# Side-chain replacements in a minibinder against a DUF1653 domain-containing protein

The target is a DUF1653 domain-containing protein from Burkholderiaceae.

Target sequence: MRQTHPSLFPIGSVLKHKKTGGFYQVIGLAKIEATLEMAYVYESRQTHDYWIRPQAEMEDGRFELAD

Starting binder sequence: SGRIRRFVMRFADGRTFTLESTMPDRAFAVLLALIRASDAASVTVEGPEELAPRFRRRVERARAAGKLRQRVTVRPLPEEQ

Backbone model:
Amino acid sequence: MRQTHPSLFPIGSVLKHKKTGGFYQVIGLAKIEATLEMAYVYESRQTHDYWIRPQAEMEDGRFELAD
Amino acid sequence: SGRIRRFVMRFADGRTFTLESTMPDRAFAVLLALIRASDAASVTVEGPEELAPRFRRRVERARAAGKLRQRVTVRPLPEEQ
């Protein structure tokens, strides 16, 4: 099987935070074993800090594809 | 845009963390950051067999630089059927 979990933002894509204008790159998706929930792992293009955010929160409209 | 690769990190207390990424070097950086932030004495990282030498070199560099105290074992991830 190629992919087992749909996501709004492709792995590798660059996102723009609508309110702050900050840019982030999606590094991957992570599964939280205890809950089986998915989370995005992403990196700030400005600070290079890594962030982890539940998929539902990541996809709540705060980010858009920057292309 | 590359092929999605899967990594599983297993902690001594039984916790697991699964990461899927198209960017292996970035994935390695994330895995090492999580390991460094943990209070575990040891962790096993499973991933694509062809990437294991690259990840082991990264682990070795982090240890030599004094940036990694945890024991890290790198193993191939079993293929799915």
């Amino acid at each position: 099987m190629r992919q087992t979990h749909p996501s709004l933002f492709p792995i590798g894509s660059v996102l723009k935070h609508k309110k702050t204008g900050g840019f982030y790159q999606v590094i991957g998706l992570a599964k939280i074993e205890a809950t089986l929930e998915m989370a995005y792992v992403y990196e700030s293009r400005q600070t290079h800090d890594y962030w982890i955010r539940p998929q539902a929160e990541m996809e709540d409209g705060r980010f858009e594809l920057a292309d | 845009s590359g092929r999605i690769r899967r990594f599983v990190m297993r902690f001594a207390d039984g916790r697991t963390f699964t990461l899927e990424s198209t960017m292996p070097d970035r994935a390695f950086a994330v895995l090492l950051a999580l390991i460094r932030a943990s209070d575990a004495a040891s962790v096993t990282v499973e991933g694509p067999e062809e990437l294991a030498p690259r990840f082991r070199r990264r682990v070795e560099r982090a240890r030599a630089a004094g940036k990694l105290r945890q024991r890290v074992t790198v193993r191939p991830l079993p293929e799915e059927q």

All structures and all shifts in binding described here are computational predictions, and none has been checked by experiment.

## The binder's helices and N-terminal loop

Step 1 applies R26→K to the starting design and is predicted to boost binding greatly. In helix 1 of the binder, arginine lies against target I27 and forms a salt bridge with target E43. Lysine does the same, offering an aliphatic stem to the isoleucine and a positive tip to the glutamate. Elsewhere, binder L34 gains contact with target I52, while binder M23 leaves target G12 and binder T16 loses a backbone hydrogen bond to target E33. The shorter side chain may let the helix settle differently, but the contacts do not account for so large a gain. This variant becomes the incumbent, the best design so far and the basis for further replacements.

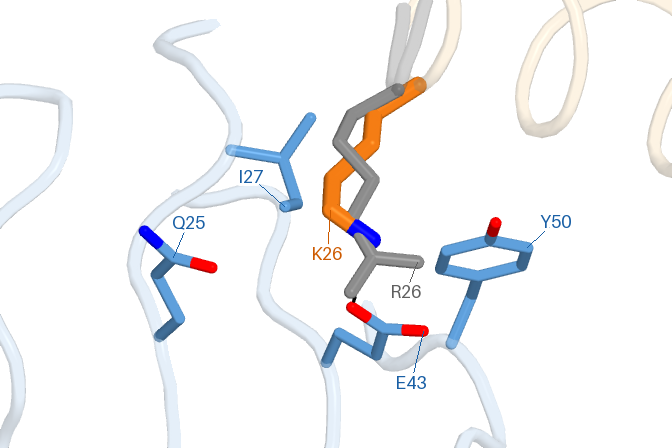
R26→K beside target Q25, I27, E43 and Y50, with the old side chain in gray, the new one in orange and target residues in blue. Throughout, dashed lines are the polar contacts of just the one model drawn; the text goes by what most predictions agree on, which may be fewer bonds.

In step 2, E60→R leaves predicted binding about where it was. The position lies in helix 2, where neither glutamate nor arginine keeps up any contact with the target, which probably explains why reversing the charge matters so little. The incumbent retains E60.

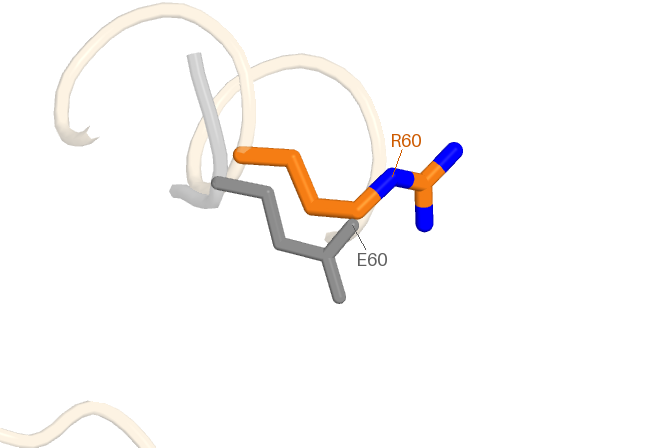
E60→R, with no target residue near enough to be drawn.

Step 3 combines I4→L/A33→H, and the pair outperforms the incumbent in silico. Neither original residue engages the target consistently. Leucine, which branches farther from the backbone than isoleucine, now reaches target T4 from the binder's N-terminal loop. Histidine in helix 1 meets target Y50, an aromatic partner well suited to its flat ring. Binder A29 gives up its own contact with that tyrosine, and binder M23 returns to target G12. Either replacement could be responsible for the gain, and both are carried forward.

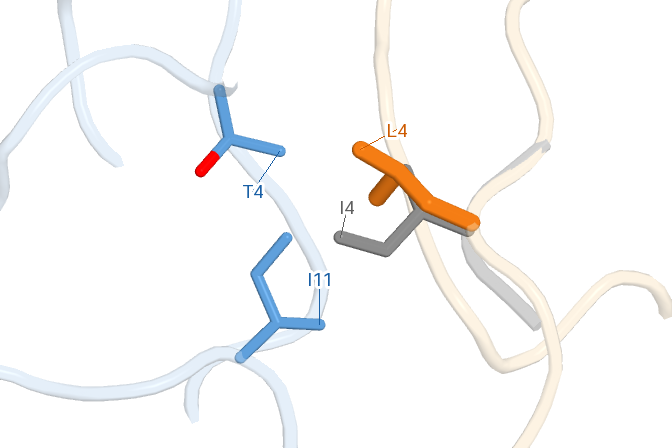
I4→L, shown with target T4 and I11.

V30→I, in step 4, is predicted to diminish binding sharply. The valine in helix 1 rests on target V41 and Y50, and isoleucine keeps both partners while extending to target I27. Other parts of the interface suffer, however: binder T16 loses its main-chain hydrogen bond with target E33, binder F17 parts from target I52, and binder M23 from target G12. A plausible reading is that valine already fills the available space, so that even one more carbon displaces the binder. V30 stays.

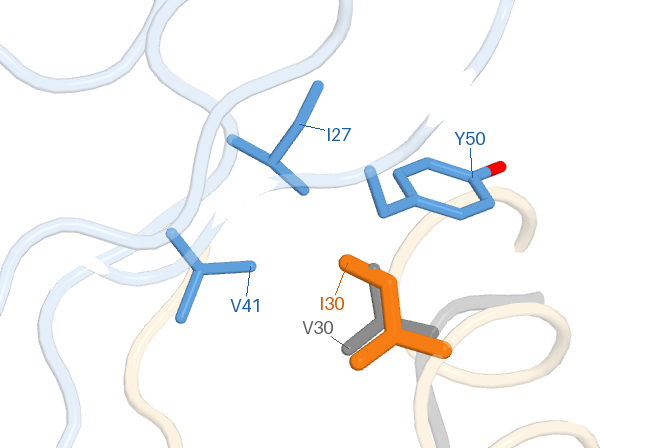
V30→I among target I27, V41 and Y50.

## Strand 2 and the adjoining helix face

With F17→A, step 5 underperforms the incumbent in silico by a wide margin. F17 projects from strand 2, which pairs with a strand of the target, and its ring lies on the hydrophobic surface formed by target A30, I32 and I52. Alanine only grazes target K31 and I32. Removing the ring presumably leaves this nonpolar patch poorly covered, and the replacement is dropped.

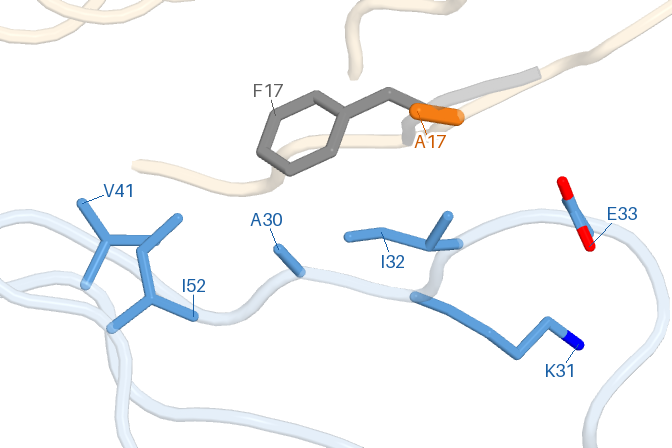
F17→A, surrounded by target A30, K31, I32, E33, V41 and I52.

Step 6 introduces E20→K/V30→P, which is predicted to diminish binding severely. Lysine preserves the main-chain hydrogen bond between binder position 20 and target L29, and proline still sits against target V41 and Y50. New contacts even appear, from binder T16, L19 and M23 to target E33, A30 and Q25, respectively, so the contacts do not explain the loss. Proline lacks the amide hydrogen needed for regular helical bonding and may distort helix 1, although the charge reversal at position 20 could also contribute. Neither replacement is kept.

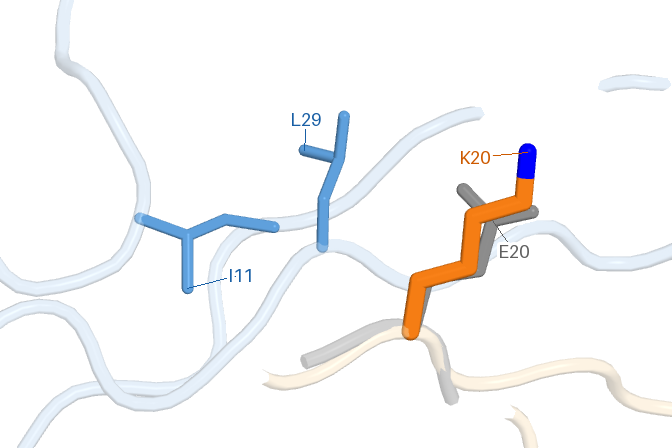
E20→K, shown with target I11 and L29.

In step 7, E20→W outperforms the incumbent in silico. Glutamate takes part in the interface only through its backbone, which pairs with target L29. Tryptophan maintains that hydrogen bond and lays its indole against target T4, A30, K31 and M38. The gain likely comes from putting an idle side chain to use, since a broad ring suits both a methionine and the aliphatic part of a lysine. W20 joins L4, K26 and H33 in the incumbent.

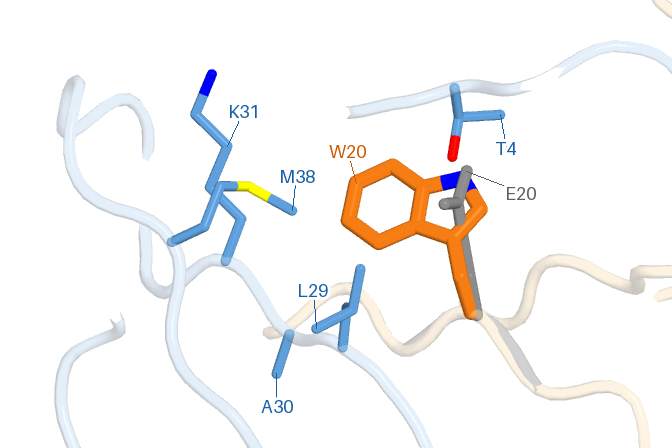
E20→W beside target T4, L29, A30, K31 and M38.

The T16→S/V30→L variant of step 8 underperforms heavily in silico. Threonine in strand 2 shares a main-chain hydrogen bond with target E33, whereas serine makes only glancing contact there. Leucine retains valine's partners, target V41 and Y50, but binder F17 separates from target I32 and I52, and binder L19 from target V41. This resembles step 4, where a larger residue at position 30 also costs packing along the strand. Serine's weaker preference for strands is another possible cause, and the two cannot be separated here. The incumbent is unchanged.

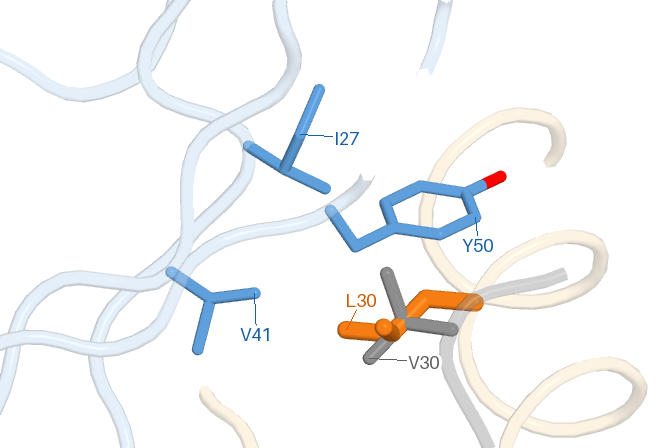
V30→L among target I27, V41 and Y50.

## The interface rim and outlying positions

Step 9, G47→M, has no appreciable effect on predicted binding. Neither glycine nor methionine at this site in strand 3 has a lasting partner on the target, so the added hydrophobic group apparently has nothing there to cover. Binder L4 picks up a contact with target Q3, without evident benefit. G47 is retained.

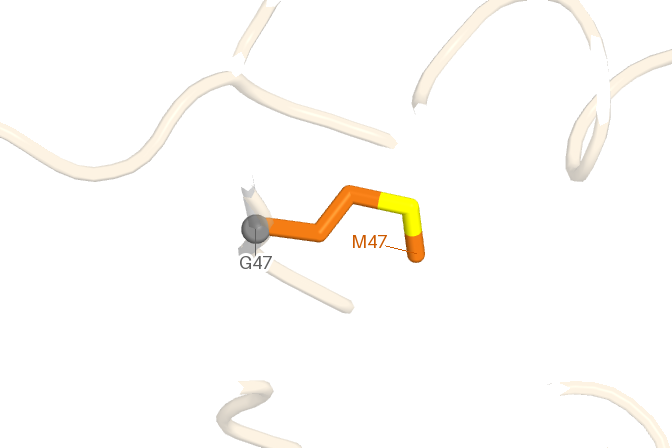
G47→M, with no target residue close enough to appear.

M9→I/A29→G performs on a par with the incumbent in silico in step 10. Binder position 9, in strand 1, holds no stable target contact with either side chain. At position 29 in helix 1, alanine and glycine alike merely brush target Y50. Binder W20 gains packing against target M1 and a hydrogen bond to its backbone, and binder V30 reaches target I27. These additions may be worth little, or may be offset by glycine's poor helix propensity. The pair is not adopted.

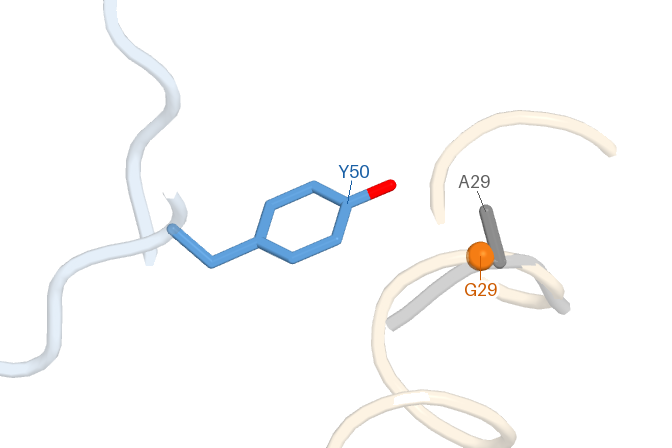
A29→G, shown with target Y50.

Step 11 makes W20→M/E80→W and is predicted to diminish binding. Methionine keeps the backbone pairing with target L29 and leans on target L29 and M38, but it lacks the indole's contacts with target T4, A30 and K31. Binder T22 also loses target I11, and binder L34 loses target I52. Position 80, in the C-terminal loop, has no persistent target contact before or after. Exchanging a rigid ring for a flexible chain at position 20 is therefore the likelier cause, though this variant does not isolate it. Both replacements are discarded.

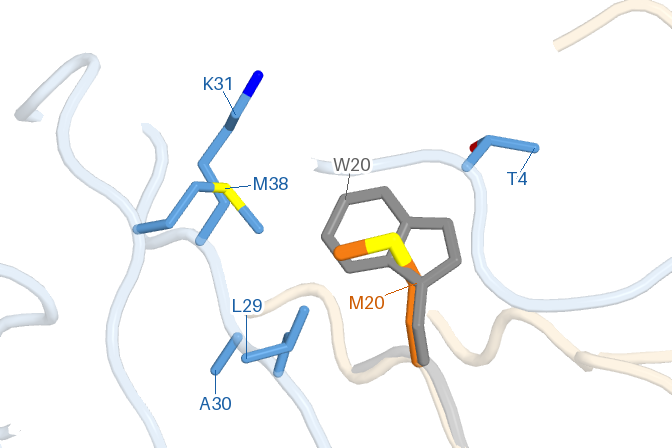
W20→M beside target T4, L29, A30, K31 and M38.

In step 12, L4→W underperforms the incumbent in silico. Leucine touches only target T4, while tryptophan spreads across target Q3, T4, H5, I11 and L29. The contacts alone give no reason for the decline. Much of the added surface involves polar residues near the target's N-terminus, which may be a poor setting for a bulky hydrophobic ring. A wider footprint thus need not make a better design, and L4 remains.

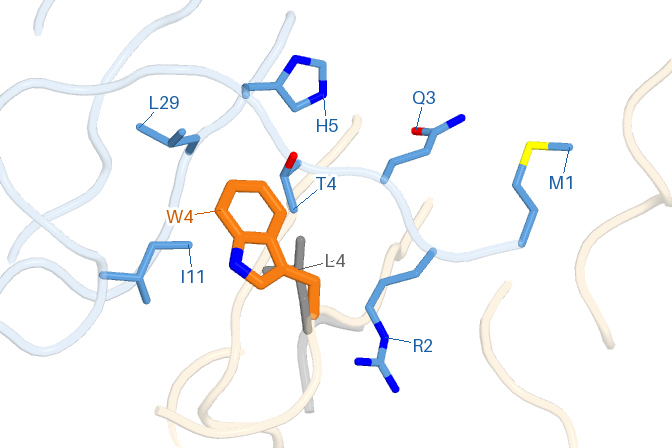
L4→W with nearby target residues, including Q3, T4, H5, I11 and L29.

## Along the paired strand

R15→E, in step 13, is essentially neutral for predicted binding. Arginine at this end of strand 2 lies against target E33, whereas glutamate only skims target I32 and A34. Reversing a charge beside an acidic residue might be expected to hurt, but the modelled arginine forms no salt bridge with it, and its packing appears dispensable. The incumbent keeps R15.

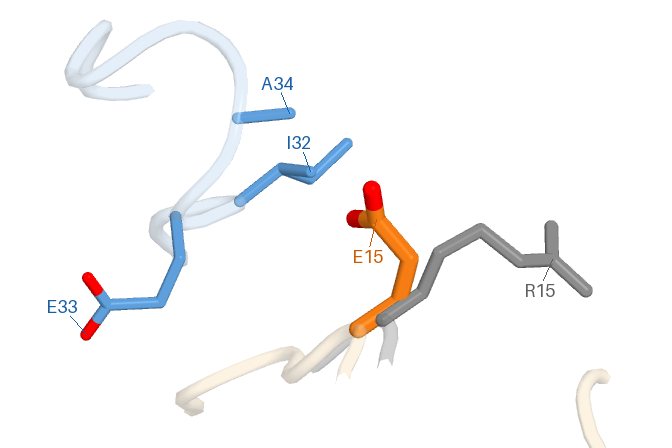
R15→E near target I32, E33 and A34.

Step 14 tests W20→Y, which roughly matches the incumbent in silico. Tyrosine preserves the main-chain bond to target L29 and the packing against target M38, while giving up target T4, A30 and K31. The full reach of the indole therefore seems unnecessary. Methionine also touches target M38 in the less successful variant of step 11, which suggests that an aromatic ring matters more than that contact alone, although the second replacement there clouds the comparison. W20 stays in place.

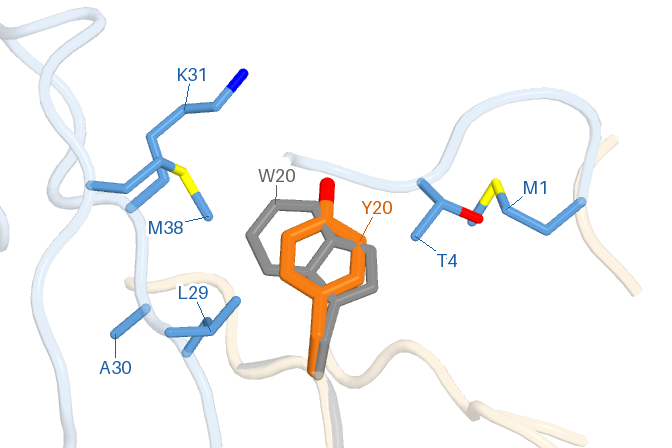
W20→Y beside target M1, T4, L29, A30, K31 and M38.

In step 15, F17→N is predicted to diminish binding. Asparagine stays against target I32 and adds a hydrogen bond to the backbone of target E33, but the ring's contacts with target A30 and I52 disappear. In helix 1, binder A29 takes over from H33 in touching target Y50. The setback is milder than that of alanine on an earlier incumbent, perhaps because asparagine keeps some packing and gains a polar bond. Both results point to a need for a large nonpolar side chain, and F17 is retained.

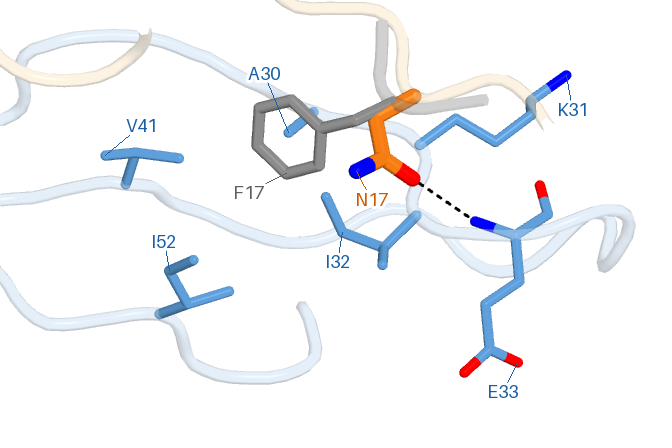
F17→N, surrounded by target A30, K31, I32, E33, V41 and I52.

With R15→V, step 16 comes out about level with the incumbent in silico. Valine gives up arginine's contact with target E33 and finds no regular partner of its own. Binder T16 now rests against that glutamate, and binder F17 loses target I32. Basic, acidic and nonpolar residues have all fared similarly at position 15, implying that its side chain contributes little. The replacement is not carried forward.

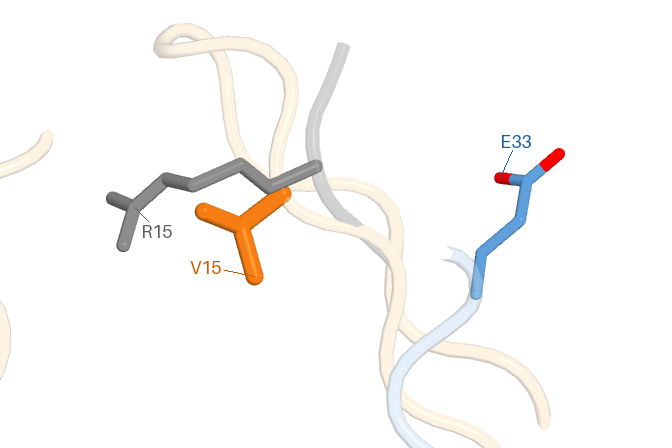
R15→V, shown with target E33.

Step 17 pairs L19→I/S21→P and underperforms the incumbent drastically in silico. In the incumbent, binder L19 sits on target G28 and V41, and binder S21 hydrogen-bonds to the backbone of target I27. The variant cannot be placed reliably on the target, so its contacts are uncertain. Proline removes both the serine hydroxyl and the backbone amide hydrogen, and may disrupt this end of the strand pairing. The β-branched isoleucine could also fit poorly in leucine's place. Neither can be blamed alone, and neither is kept.

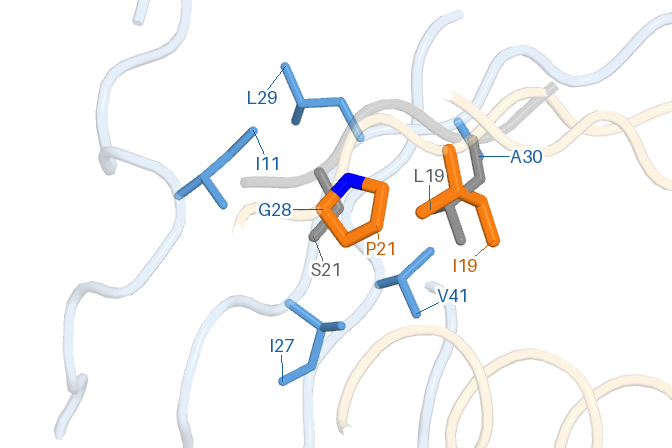
L19→I/S21→P, shown with target I11, I27, G28, L29, A30 and V41.

## The interface as a whole

The best design overall is the incumbent established in step 7. It carries I4→L/E20→W/R26→K/A33→H and far outperforms the starting design in silico, with an interface that is predicted with confidence.

Final binder sequence: SGRLRRFVMRFADGRTFTLWSTMPDKAFAVLLHLIRASDAASVTVEGPEELAPRFRRRVERARAAGKLRQRVTVRPLPEEQ

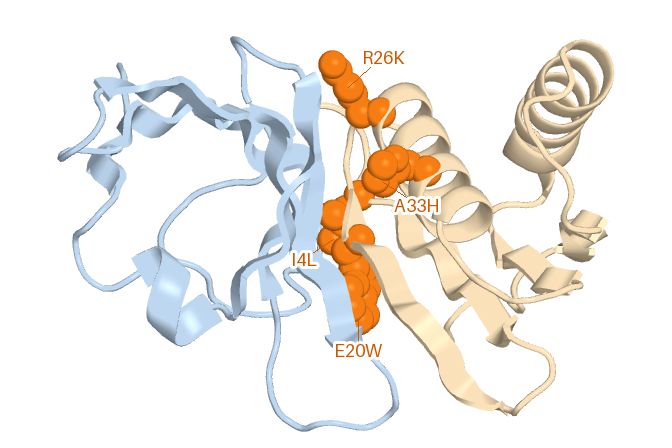
The final complex, with the target in pale blue, the binder in pale orange and the side chains that differ from the start as orange spheres.

The predictions favor a binder that pairs a strand with the target and sets a helix against the neighboring hydrophobic surface. Binder T16, T18 and W20 make main-chain hydrogen bonds with target E33, K31 and L29, respectively, and binder S21 bonds to the backbone of target I27. Along this strand, the preferred side chains are a large nonpolar one at position 17, where phenylalanine covers target A30, I32 and I52, and an aromatic one at position 20, where tryptophan or tyrosine meets target M38. Binder L19 adds packing between them.

On helix 1, the predictions favor lysine over arginine at position 26, beside target I27 and E43, and a compact valine at position 30, against target V41 and Y50. Binder H33 and L4 are favored as a pair, with their separate contributions unresolved. Binder positions 9, 15, 29, 47 and 60 tolerate the replacements tried, without gain.

The predictions argue against a small or polar residue at binder position 17, tryptophan at position 4 and added bulk at position 30. Proline at position 21 or 30 also looks unfavorable, although each appears only alongside another replacement. Extra contacts are not enough to boost predicted binding, and they seem most useful when the strand pairing and the hydrophobic packing around it stay intact.